The starting design is an antibody Fv set against the C-terminal domain of an RNA polymerase alpha subunit from Nitrosomonadales. No design here has been made or tested; all structures and binding effects are predictions.

Target: MHESIDPFVKLTPRTLRLLHEEGLTTVEKVVEVYRRNELFSIRNFGTKSLREIDTWFPVKPAKSQIALSIINDR

Starting design: VH: EVQLVESGGGLVQPGGSLRLSCAASGFTFSSYTMSWVRQAPGKGPEWVANISSDGDETHYVDSVKGRFTISRDNAKNSLYLQMNSLRAEDTAVYYCARLALAGGFFNYWGQGTLVTVSS VL: DIQMTQSPSSLSASVGDRVTVTCRASEFIGSKLNWYQQKPGKAPKVLIYAASILYSGVPSRFSGSGSGTDFTLTISSLQPEDFATYYCQQEKSTSFTFGQGTKLEIK

Folding the sequences together gives this model.
């Protein structure tokens, strides 16, 4: 893997704490919950925190990202 | 802030029934597996029952199967435990507890409600 | 059901001591082991999950180790507020079995 940086180190302390309190400590678990659209279920986890996940985690194929963006604009 | 508030405990005779309630607030109740965990005097906690986020799947410890029913009303942010055919060994503090979203640990607990089953 | 056996059942220690408690599972549970602290009259609070991960806000003097069947909770320098009963809990099966507890008394 040429991405040598743990994506968790890229998160704000607030977003990291919100994930940690729900047991979301591996990339796999974060991606799984993201794909179920359940990250917003975490108290105080909003669009700013979701943007951090979108930026640093491997959550989107390019086509799926476009489709999700269209849905969320409604 | 996450809050879980149990109610409905009390003194009941063996063979009686009791219904516990837990009012939840401060989180998206409908996204979380919820549990009842009890603790008899002087003993460790004992998991009693789980109910999935949508209510479709329930599990019980063997000692309460057929006697206890866990349920939830996501519109009311409420968790319930219907306890029938109560026995002395059911005497405990009953906690409403929330599983973490991605783990099998209970990160939030209510204050508990005492159920005493005595003649 | 997976049985969880803690030892010791109780211990007394002084402020500043290093304290170690253990938990043994009756079968392999990997790292699916959580630790809780409970003070009299209150609900348990999670300290450690996944055997070694400190929950948010837990002081760094607490640590967990082990995998498989044998697990250890360590308090590196005991404080007066650490007087409590400590429980382990397995999450490998949906039965979520707890240990019987270790009561820690401060001299």
């Amino acid at each position: 893997m040429h991405e040598s940086i743990d994506p968790f180190v890229k998160l704000t302390p607030r977003t990291l704490r919100l994930l940690h309190e729900e047991g979301l400590t591996t990339v796999e678990k974060v991606v799984e919950v993201y794909r179920r659209n359940e990250l917003f279920s975490i108290r105080n986890f909003g669009t700013k925190s979701l943007r951090e996940i979108d930026t640093w985690f491997p959550v989107k194929p390019a086509k799926s990202q476009i489709a999700l963006s269209i849905i969320n604009d409604r | 802030e996450v809050q879980l508030v149990e109610s409905g405990g009390g003194l009941v005779q063996p063979g009686g029934s009791l219904r516990l309630s837990c009012a939840a607030s401060g989180f998206t109740f409908s996204s979380y597996t919820m549990s009842w965990v009890r603790q008899a005097p002087g003993k460790g906690p004992e998991w009693v029952a789980n109910i999935s986020s949508d209510g479709d799947e329930t599990h019980y410890v063997d000692s309460v199967k057929g006697r206890f029913t866990i349920s939830r009303d996501n519109a009311k942010n409420s968790l319930y435990l219907q306890m029938n055919s109560l026995r002395a060994e059911d005497t405990a503090v009953y906690y409403c507890a929330r599983l973490a979203l991605a783990g099998g640990f209970f990160n939030y607990w209510g204050q508990g409600t005492l159920v005493t089953v005595s003649s | 059901d997976i049985q969880m056996t803690q030892s010791p059942s109780s211990l007394s220690a002084s402020v500043g001591d290093r304290v170690t408690v253990t938990c043994r599972a009756s079968e392999f549970i990997g790292s699916k082991l959580n630790w809780y602290q409970q003070k009299p009259g209150k609900a348990p609070k999670v300290l450690i999950y996944a055997a070694s991960i400190l929950y948010s806000g837990v002081p760094s003097r607490f640590s967990g180790s082990g995998s498989g069947t044998d697990f250890t909770l360590t308090i590196s320098s005991l404080q007066p507020e650490d007087f409590a009963t400590y429980y382990c809990q397995q999450e490998k099966s949906t039965s979520f079995t707890f240990g019987q507890g270790t009561k820690l008394e401060i001299k």

HC and LC mark the antibody's heavy and light chains, each numbered sequentially; unmarked residues belong to the target. CDR-H3 lies across Glu21 through Leu24, reaching Lys29 and Ile42. CDR-H1 meets Glu22, Ser41 and Arg43, while the LC covers His20, Glu21, Gly23 and Thr25.

## Round 1

Q: HC Phe105 rests against Gly23. What does HC Phe105Glu do?

A: Predicted binding is weaker, and no reliable pose emerges. Glutamate probably covers the glycine poorly and brings negative charge near Glu21 and Glu22.

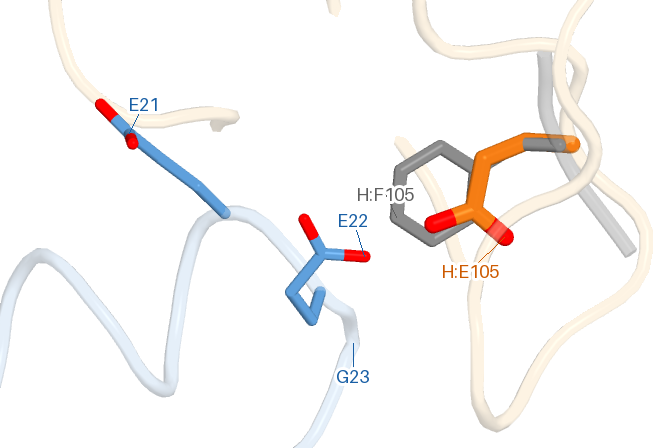
HC Phe105Glu overlaid on the lead's pose near Glu21, Glu22 and Gly23, with the old side chain gray, the new orange and target residues blue. In every panel, a dashed line is a polar contact in that particular model; the discussion ignores those that don't recur across predictions.

## Round 2

Q: LC Tyr49 hydrogen-bonds to the His20 backbone and contacts Gly23 and Thr25. How does LC Tyr49Asp fare?

A: It is predicted to be beneficial and becomes the current lead. The aspartate only grazes His20 and Thr25, but HC Leu101 gains a backbone-to-backbone hydrogen bond with Glu22. Removing the ring may let CDR-H3 settle better.

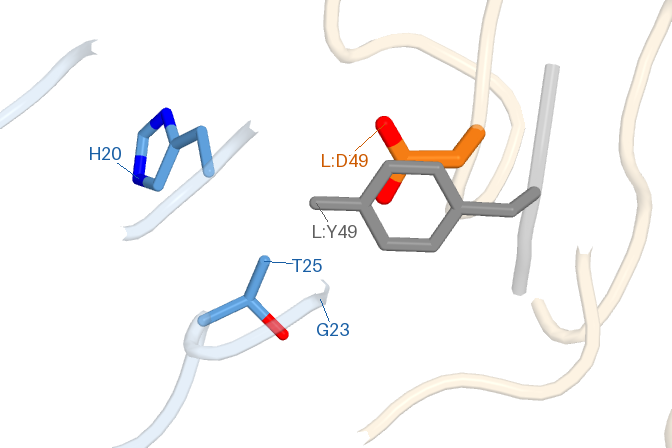
LC Tyr49Asp beside His20, Gly23 and Thr25.

## Round 3

Q: LC Ser56 touches Arg17 and Glu21, hydrogen-bonding to the latter. What about LC Ser56Asn?

A: The predicted effect is neutral, so the lead stays. Asparagine, also small and polar, makes the same contacts.

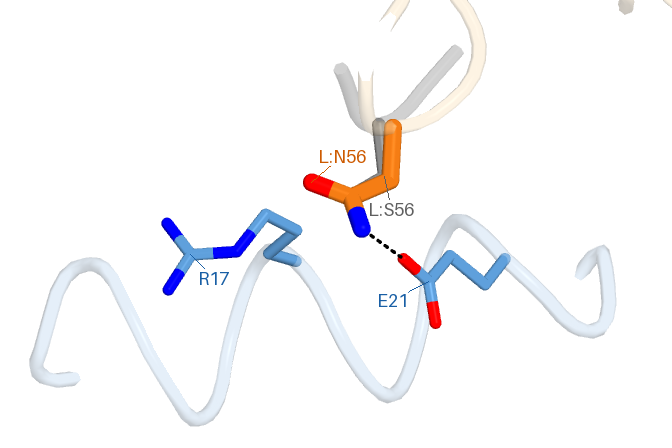
LC Ser56Asn with Arg17 and Glu21.

## Round 4

Q: HC Ser31 and HC Tyr32 hydrogen-bond to Ser41, the tyrosine also touches Glu22, and LC Ser56 meets Arg17 and Glu21. What follows from HC Ser31Gly + HC Tyr32Val + LC Ser56Met?

A: Predicted binding is far weaker, with no dependable pose. All three positions lose a hydroxyl, which plausibly matters, though their effects cannot be separated.

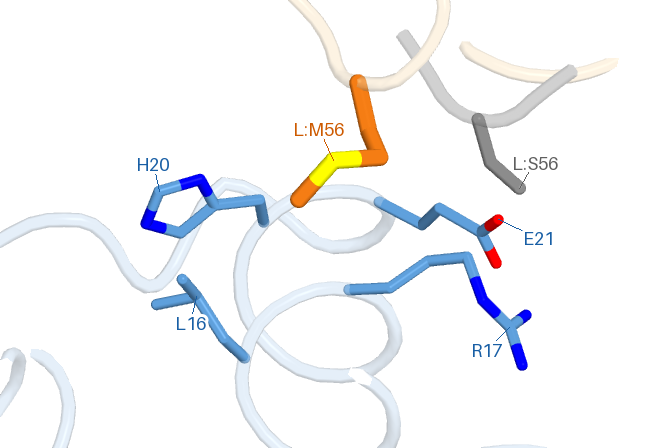
LC Ser56Met near Leu16, Arg17, His20 and Glu21.

## Round 5

Q: HC Gly103 brushes Glu22 and Gly23. What happens with HC Gly103Ile?

A: The mutation is predicted to be strongly deleterious, leaving the pose uncertain. A bulky, branched side chain probably crowds this part of the loop.

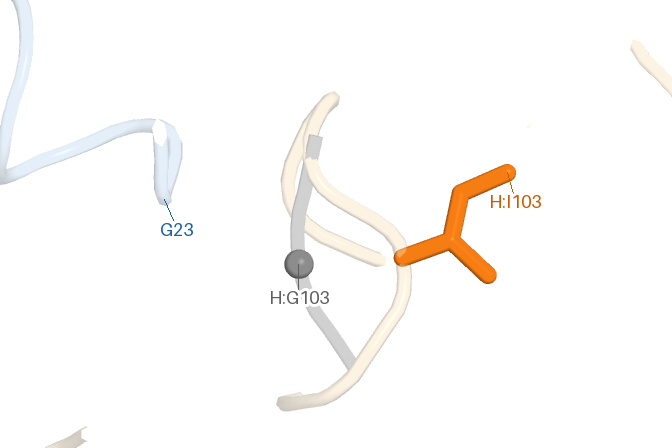
HC Gly103Ile superimposed on the lead's pose beside Gly23.

## Round 6

Q: HC Arg98 forms a salt bridge with Glu22, LC Ser56 meets Arg17 and Glu21, and LC Lys92 has no lasting target contact. How does HC Arg98Lys + LC Ser56Asn + LC Lys92Tyr compare?

A: Predicted binding is stronger, and all three enter the current lead. HC Lys98 keeps the salt bridge, LC Asn56 bonds to the Arg17 backbone, and LC Tyr92 makes no steady contact. Glu21 gains hydrogen bonds from HC Tyr108 and LC Tyr55, which may explain the result. LC Ser56Asn alone was neutral, so the other mutations or the combination likely matter.

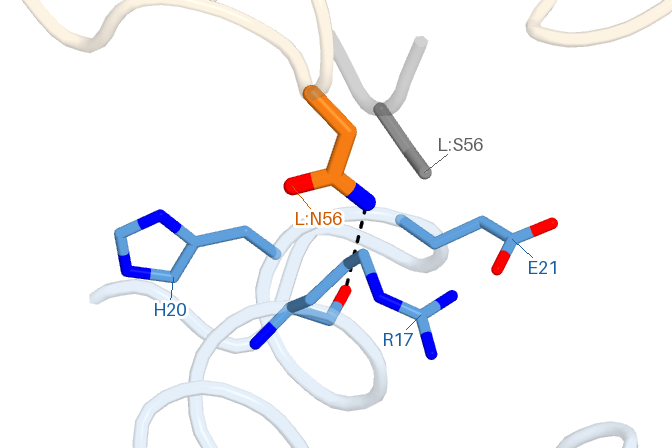
LC Ser56Asn among Arg17, His20 and Glu21.

## Round 7

Q: HC Tyr32 contacts Glu22 and Ser41, HC Leu101 contacts Glu22 and Ile42, and LC Tyr55 holds Glu21. What comes of HC Tyr32Asn + HC Leu101Thr + LC Tyr55Arg?

A: The set is predicted to be highly deleterious, and no convincing pose forms. Stripping aromatic and nonpolar surface from several sites at once is a likely cause.

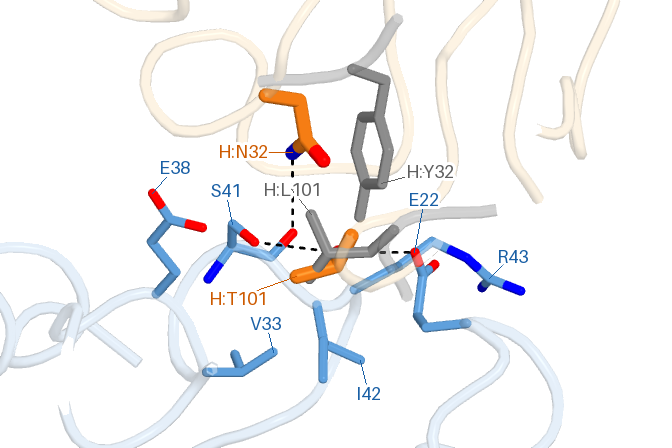
HC Leu101Thr and HC Tyr32Asn with Glu22, Val33, Glu38, Ser41, Ile42 and Arg43.

## Round 8

Q: LC Ile53 leans on Thr25. What does LC Ile53Phe change?

A: Predicted binding is about the same, and the lead stands. The ring also rests on Thr25, and HC Tyr32 adds packing against Ser41. Either nonpolar shape seems to suit position 53.

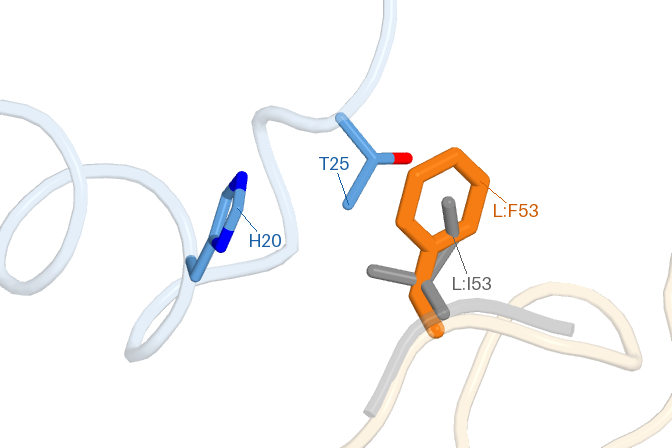
LC Ile53Phe near His20 and Thr25.

## Round 9

Q: HC Ala102 nestles against Leu24 and Lys29, its backbone bonding to Glu22 and Lys29. What is the effect of HC Ala102Gly?

A: Predicted binding becomes much weaker. The hydrogen bonds survive, but the packing on Leu24 and Lys29 disappears. New contacts from HC Tyr32 to Ser41 and HC Leu101 to Val33 do not compensate. The methyl probably fills a small hollow and steadies the loop.

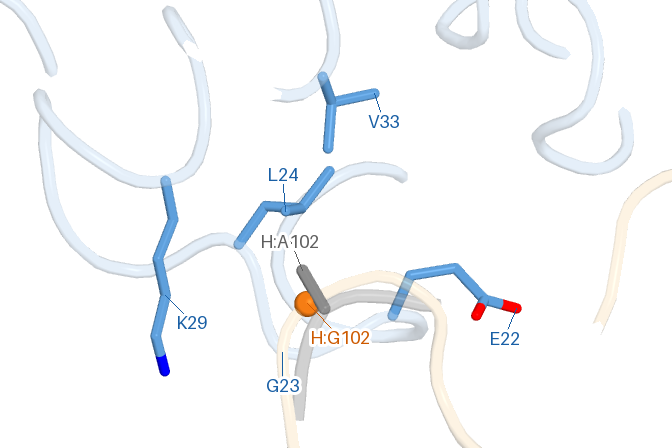
HC Ala102Gly with Glu22, Gly23, Leu24, Lys29 and Val33.

## Round 10

Q: HC Leu99 skims Glu22, HC Phe105 covers Gly23, and LC Ile53 touches Thr25. How does HC Leu99Tyr + HC Phe105Leu + LC Ile53Leu perform?

A: It is predicted to be strongly deleterious. HC Tyr99 and LC Leu53 retain the old contacts, but HC Leu105 leaves Gly23. Hydrogen bonds from HC Ala102 to Lys29 and HC Tyr108 to Glu21 go, although LC Glu91 gains a salt bridge to Lys29 and LC Asn56 bonds to Glu21. The missing phenylalanine is a suspect, but is not isolated here.

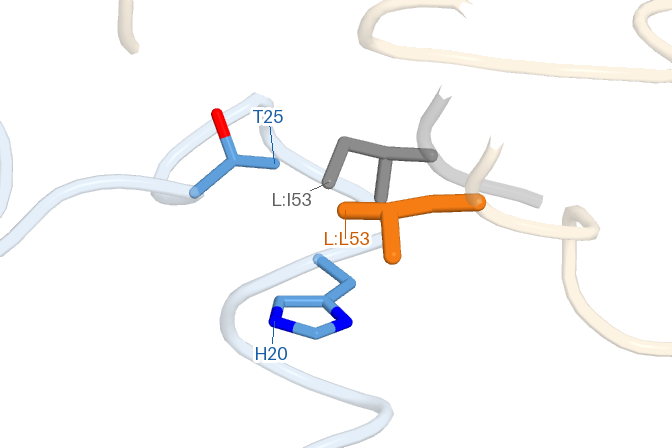
LC Ile53Leu beside His20 and Thr25.

## Round 11

Q: HC Phe105 lies on Gly23, next to Glu21 and Glu22. What does HC Phe105Arg bring?

A: Far weaker predicted binding, without a trustworthy pose. Since both charges fare poorly, the position probably needs a flat, nonpolar face over the glycine.

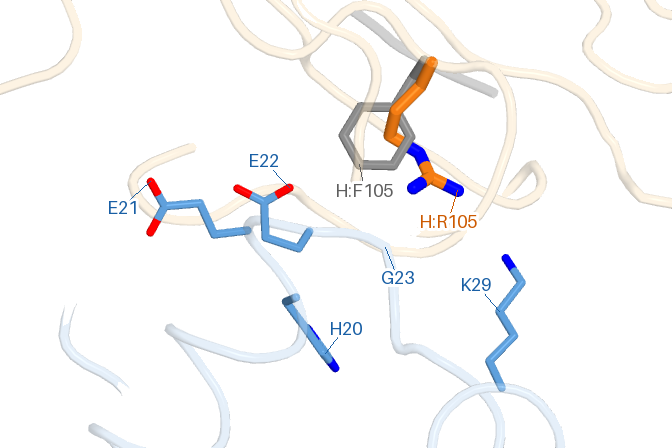
HC Phe105Arg overlaid on the lead's pose near His20 through Gly23 and Lys29.

## Round 12

Q: HC Gly103 now grazes Glu22, Gly23 and Lys29. What about HC Gly103Ala?

A: This is predicted to be beneficial and joins the current lead. The contacts are unchanged and offer no explanation. A methyl may stiffen the loop while fitting where isoleucine could not.

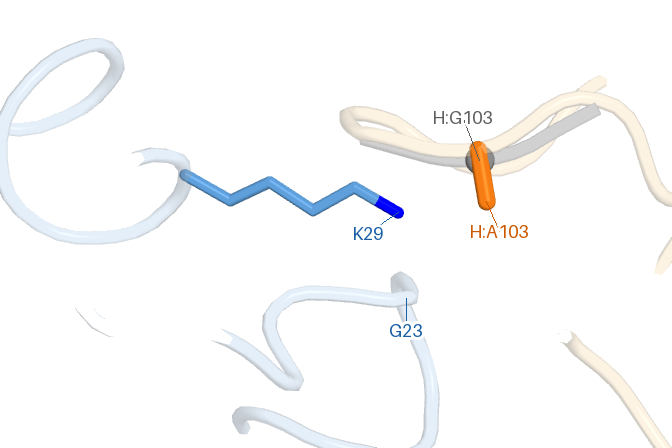
HC Gly103Ala beside Gly23 and Lys29.

## Round 13

Q: HC Tyr32 contacts Glu22 and Ser41, HC Ala100 touches Glu22, and LC Asn56 bonds to Arg17. What results from HC Tyr32Asn + HC Ala100Lys + LC Asn56Ile?

A: Predicted binding is much weaker and the pose unresolved. Lysine could complement Glu22 but may lack room; the lost ring or hydrogen bonds could equally be responsible.

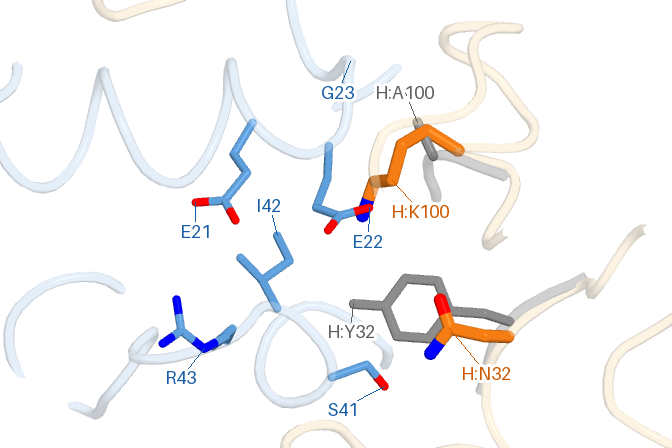
HC Tyr32Asn and HC Ala100Lys superimposed on the lead's pose near Glu21 through Gly23 and Ser41 through Arg43.

## Round 14

Q: HC Ser31 bonds to Ser41, HC Ala102 sits against Leu24 and Lys29, and LC Asn56 bonds to Arg17. How does HC Ser31Arg + HC Ala102Gly + LC Asn56Ser fare?

A: The trio is predicted to be highly deleterious. HC Arg31 touches Ser41 without bonding, LC Ser56 turns to Glu21, and HC Tyr108 loses Glu21. HC Gly102 again gives up its packing, which round 9 suggests could suffice.

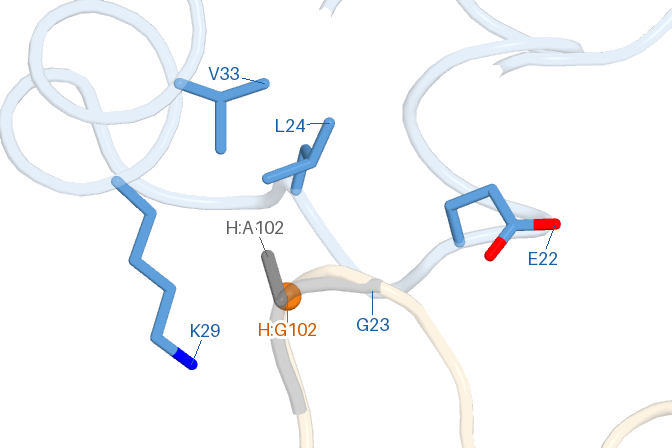
HC Ala102Gly among Glu22, Gly23, Leu24, Lys29 and Val33.

## Round 15

Q: HC Leu101 presses on Glu22 and Ile42, with backbone bonds to Glu22. What does HC Leu101Met do?

A: Predicted binding is weaker. Methionine keeps those contacts and adds Val33 and Ser41, so contacts alone do not explain the drop. Its flexible chain may cost more to hold still.

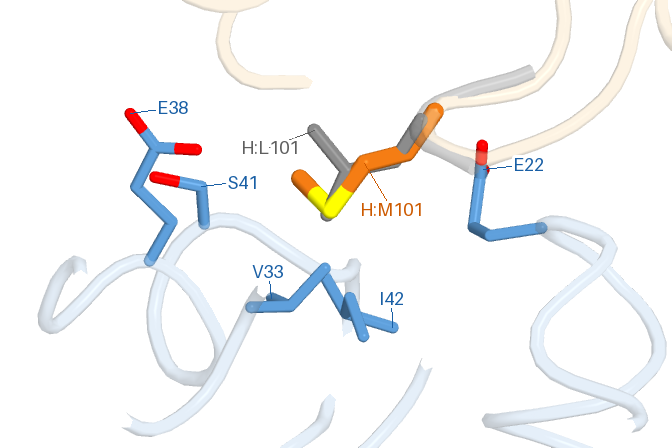
HC Leu101Met with Glu22, Val33, Glu38, Ser41 and Ile42.

## Round 16

Q: HC Tyr32 contacts Glu22 and Ser41, HC Lys98 pairs with Glu22, and HC Leu99 brushes it. What follows from HC Tyr32Lys + HC Lys98Leu + HC Leu99Tyr?

A: A strongly deleterious effect is predicted, with no settled pose. Leucine cannot form the salt bridge, and a lysine at 32 apparently does not rescue the combination.

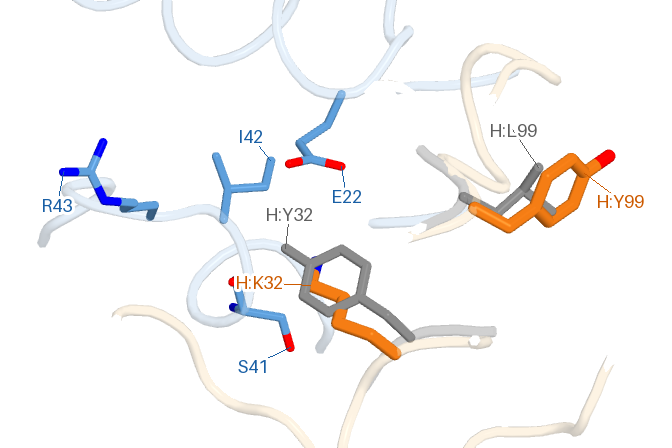
HC Tyr32Lys and HC Leu99Tyr overlaid on the lead's pose near Glu22, Ser41, Ile42 and Arg43.

## Round 17

Q: HC Tyr108 lies against Glu21 and hydrogen-bonds to it. What happens with HC Tyr108Phe?

A: It is predicted to be neutral and is not kept. The ring stays on Glu21 without the bond, and HC Phe27 picks up Arg43. The hydroxyl appears dispensable.

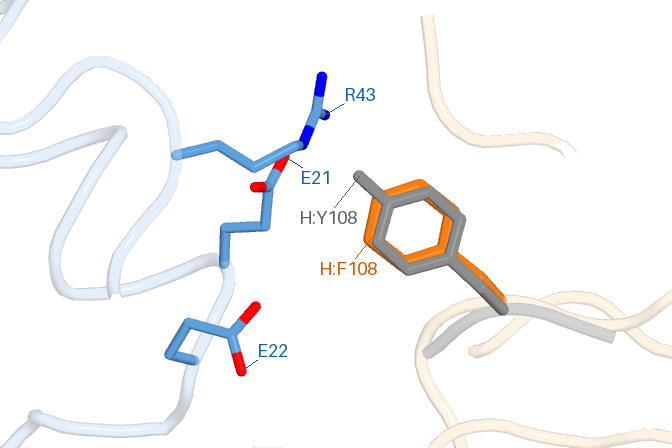
HC Tyr108Phe near Glu21, Glu22 and Arg43.

## Round 18

Q: HC Ala102 touches Leu24 and Lys29, HC Tyr108 holds Glu21, and LC Ile53 meets Thr25. How does HC Ala102Trp + HC Tyr108Arg + LC Ile53Gln compare?

A: Predicted binding is far weaker, and no credible pose remains. Tryptophan may overfill the alanine's site, though the other mutations could contribute.

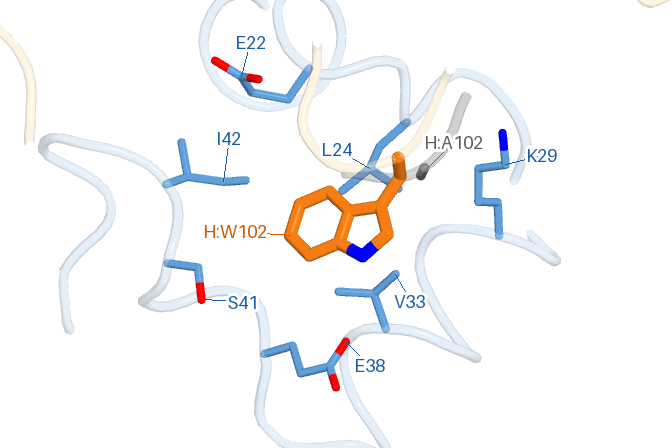
HC Ala102Trp with Glu22, Leu24, Lys29, Val33, Glu38, Ser41 and Ile42.

## The final design

The best design is the round 12 lead, carrying HC Arg98Lys + HC Gly103Ala + LC Tyr49Asp + LC Ser56Asn + LC Lys92Tyr. Its predicted binding is far stronger than the starting design's, and its interface is confidently modelled.

Final design: VH: EVQLVESGGGLVQPGGSLRLSCAASGFTFSSYTMSWVRQAPGKGPEWVANISSDGDETHYVDSVKGRFTISRDNAKNSLYLQMNSLRAEDTAVYYCAKLALAAGFFNYWGQGTLVTVSS VL: DIQMTQSPSSLSASVGDRVTVTCRASEFIGSKLNWYQQKPGKAPKVLIDAASILYNGVPSRFSGSGSGTDFTLTISSLQPEDFATYYCQQEYSTSFTFGQGTKLEIK

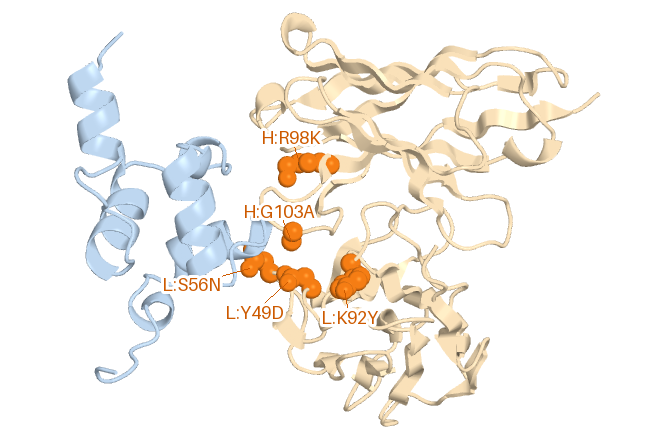
The final complex, with the target pale blue, the binder pale orange and mutated side chains as orange spheres.

## What the target wants

The predictions favor a closely fitted CDR-H3 around Glu22: a positive charge at HC 98, backbone hydrogen bonds from HC 101 and 102, and leucine at HC 101 against Ile42. They prefer alanine at HC 102 and 103, and phenylalanine at HC 105 over Gly23.

Around this core, they favor aspartate over tyrosine at LC 49 and accept serine or asparagine at LC 56, isoleucine or phenylalanine at LC 53, and tyrosine or phenylalanine at HC 108. HC Ser31 and HC Tyr32 by Ser41, and LC Tyr55 by Glu21, seem worth keeping, though they were only changed in combinations.

The predictions argue against charge at HC 105, bulk at HC 103, glycine at HC 102 and methionine at HC 101, despite its extra contacts.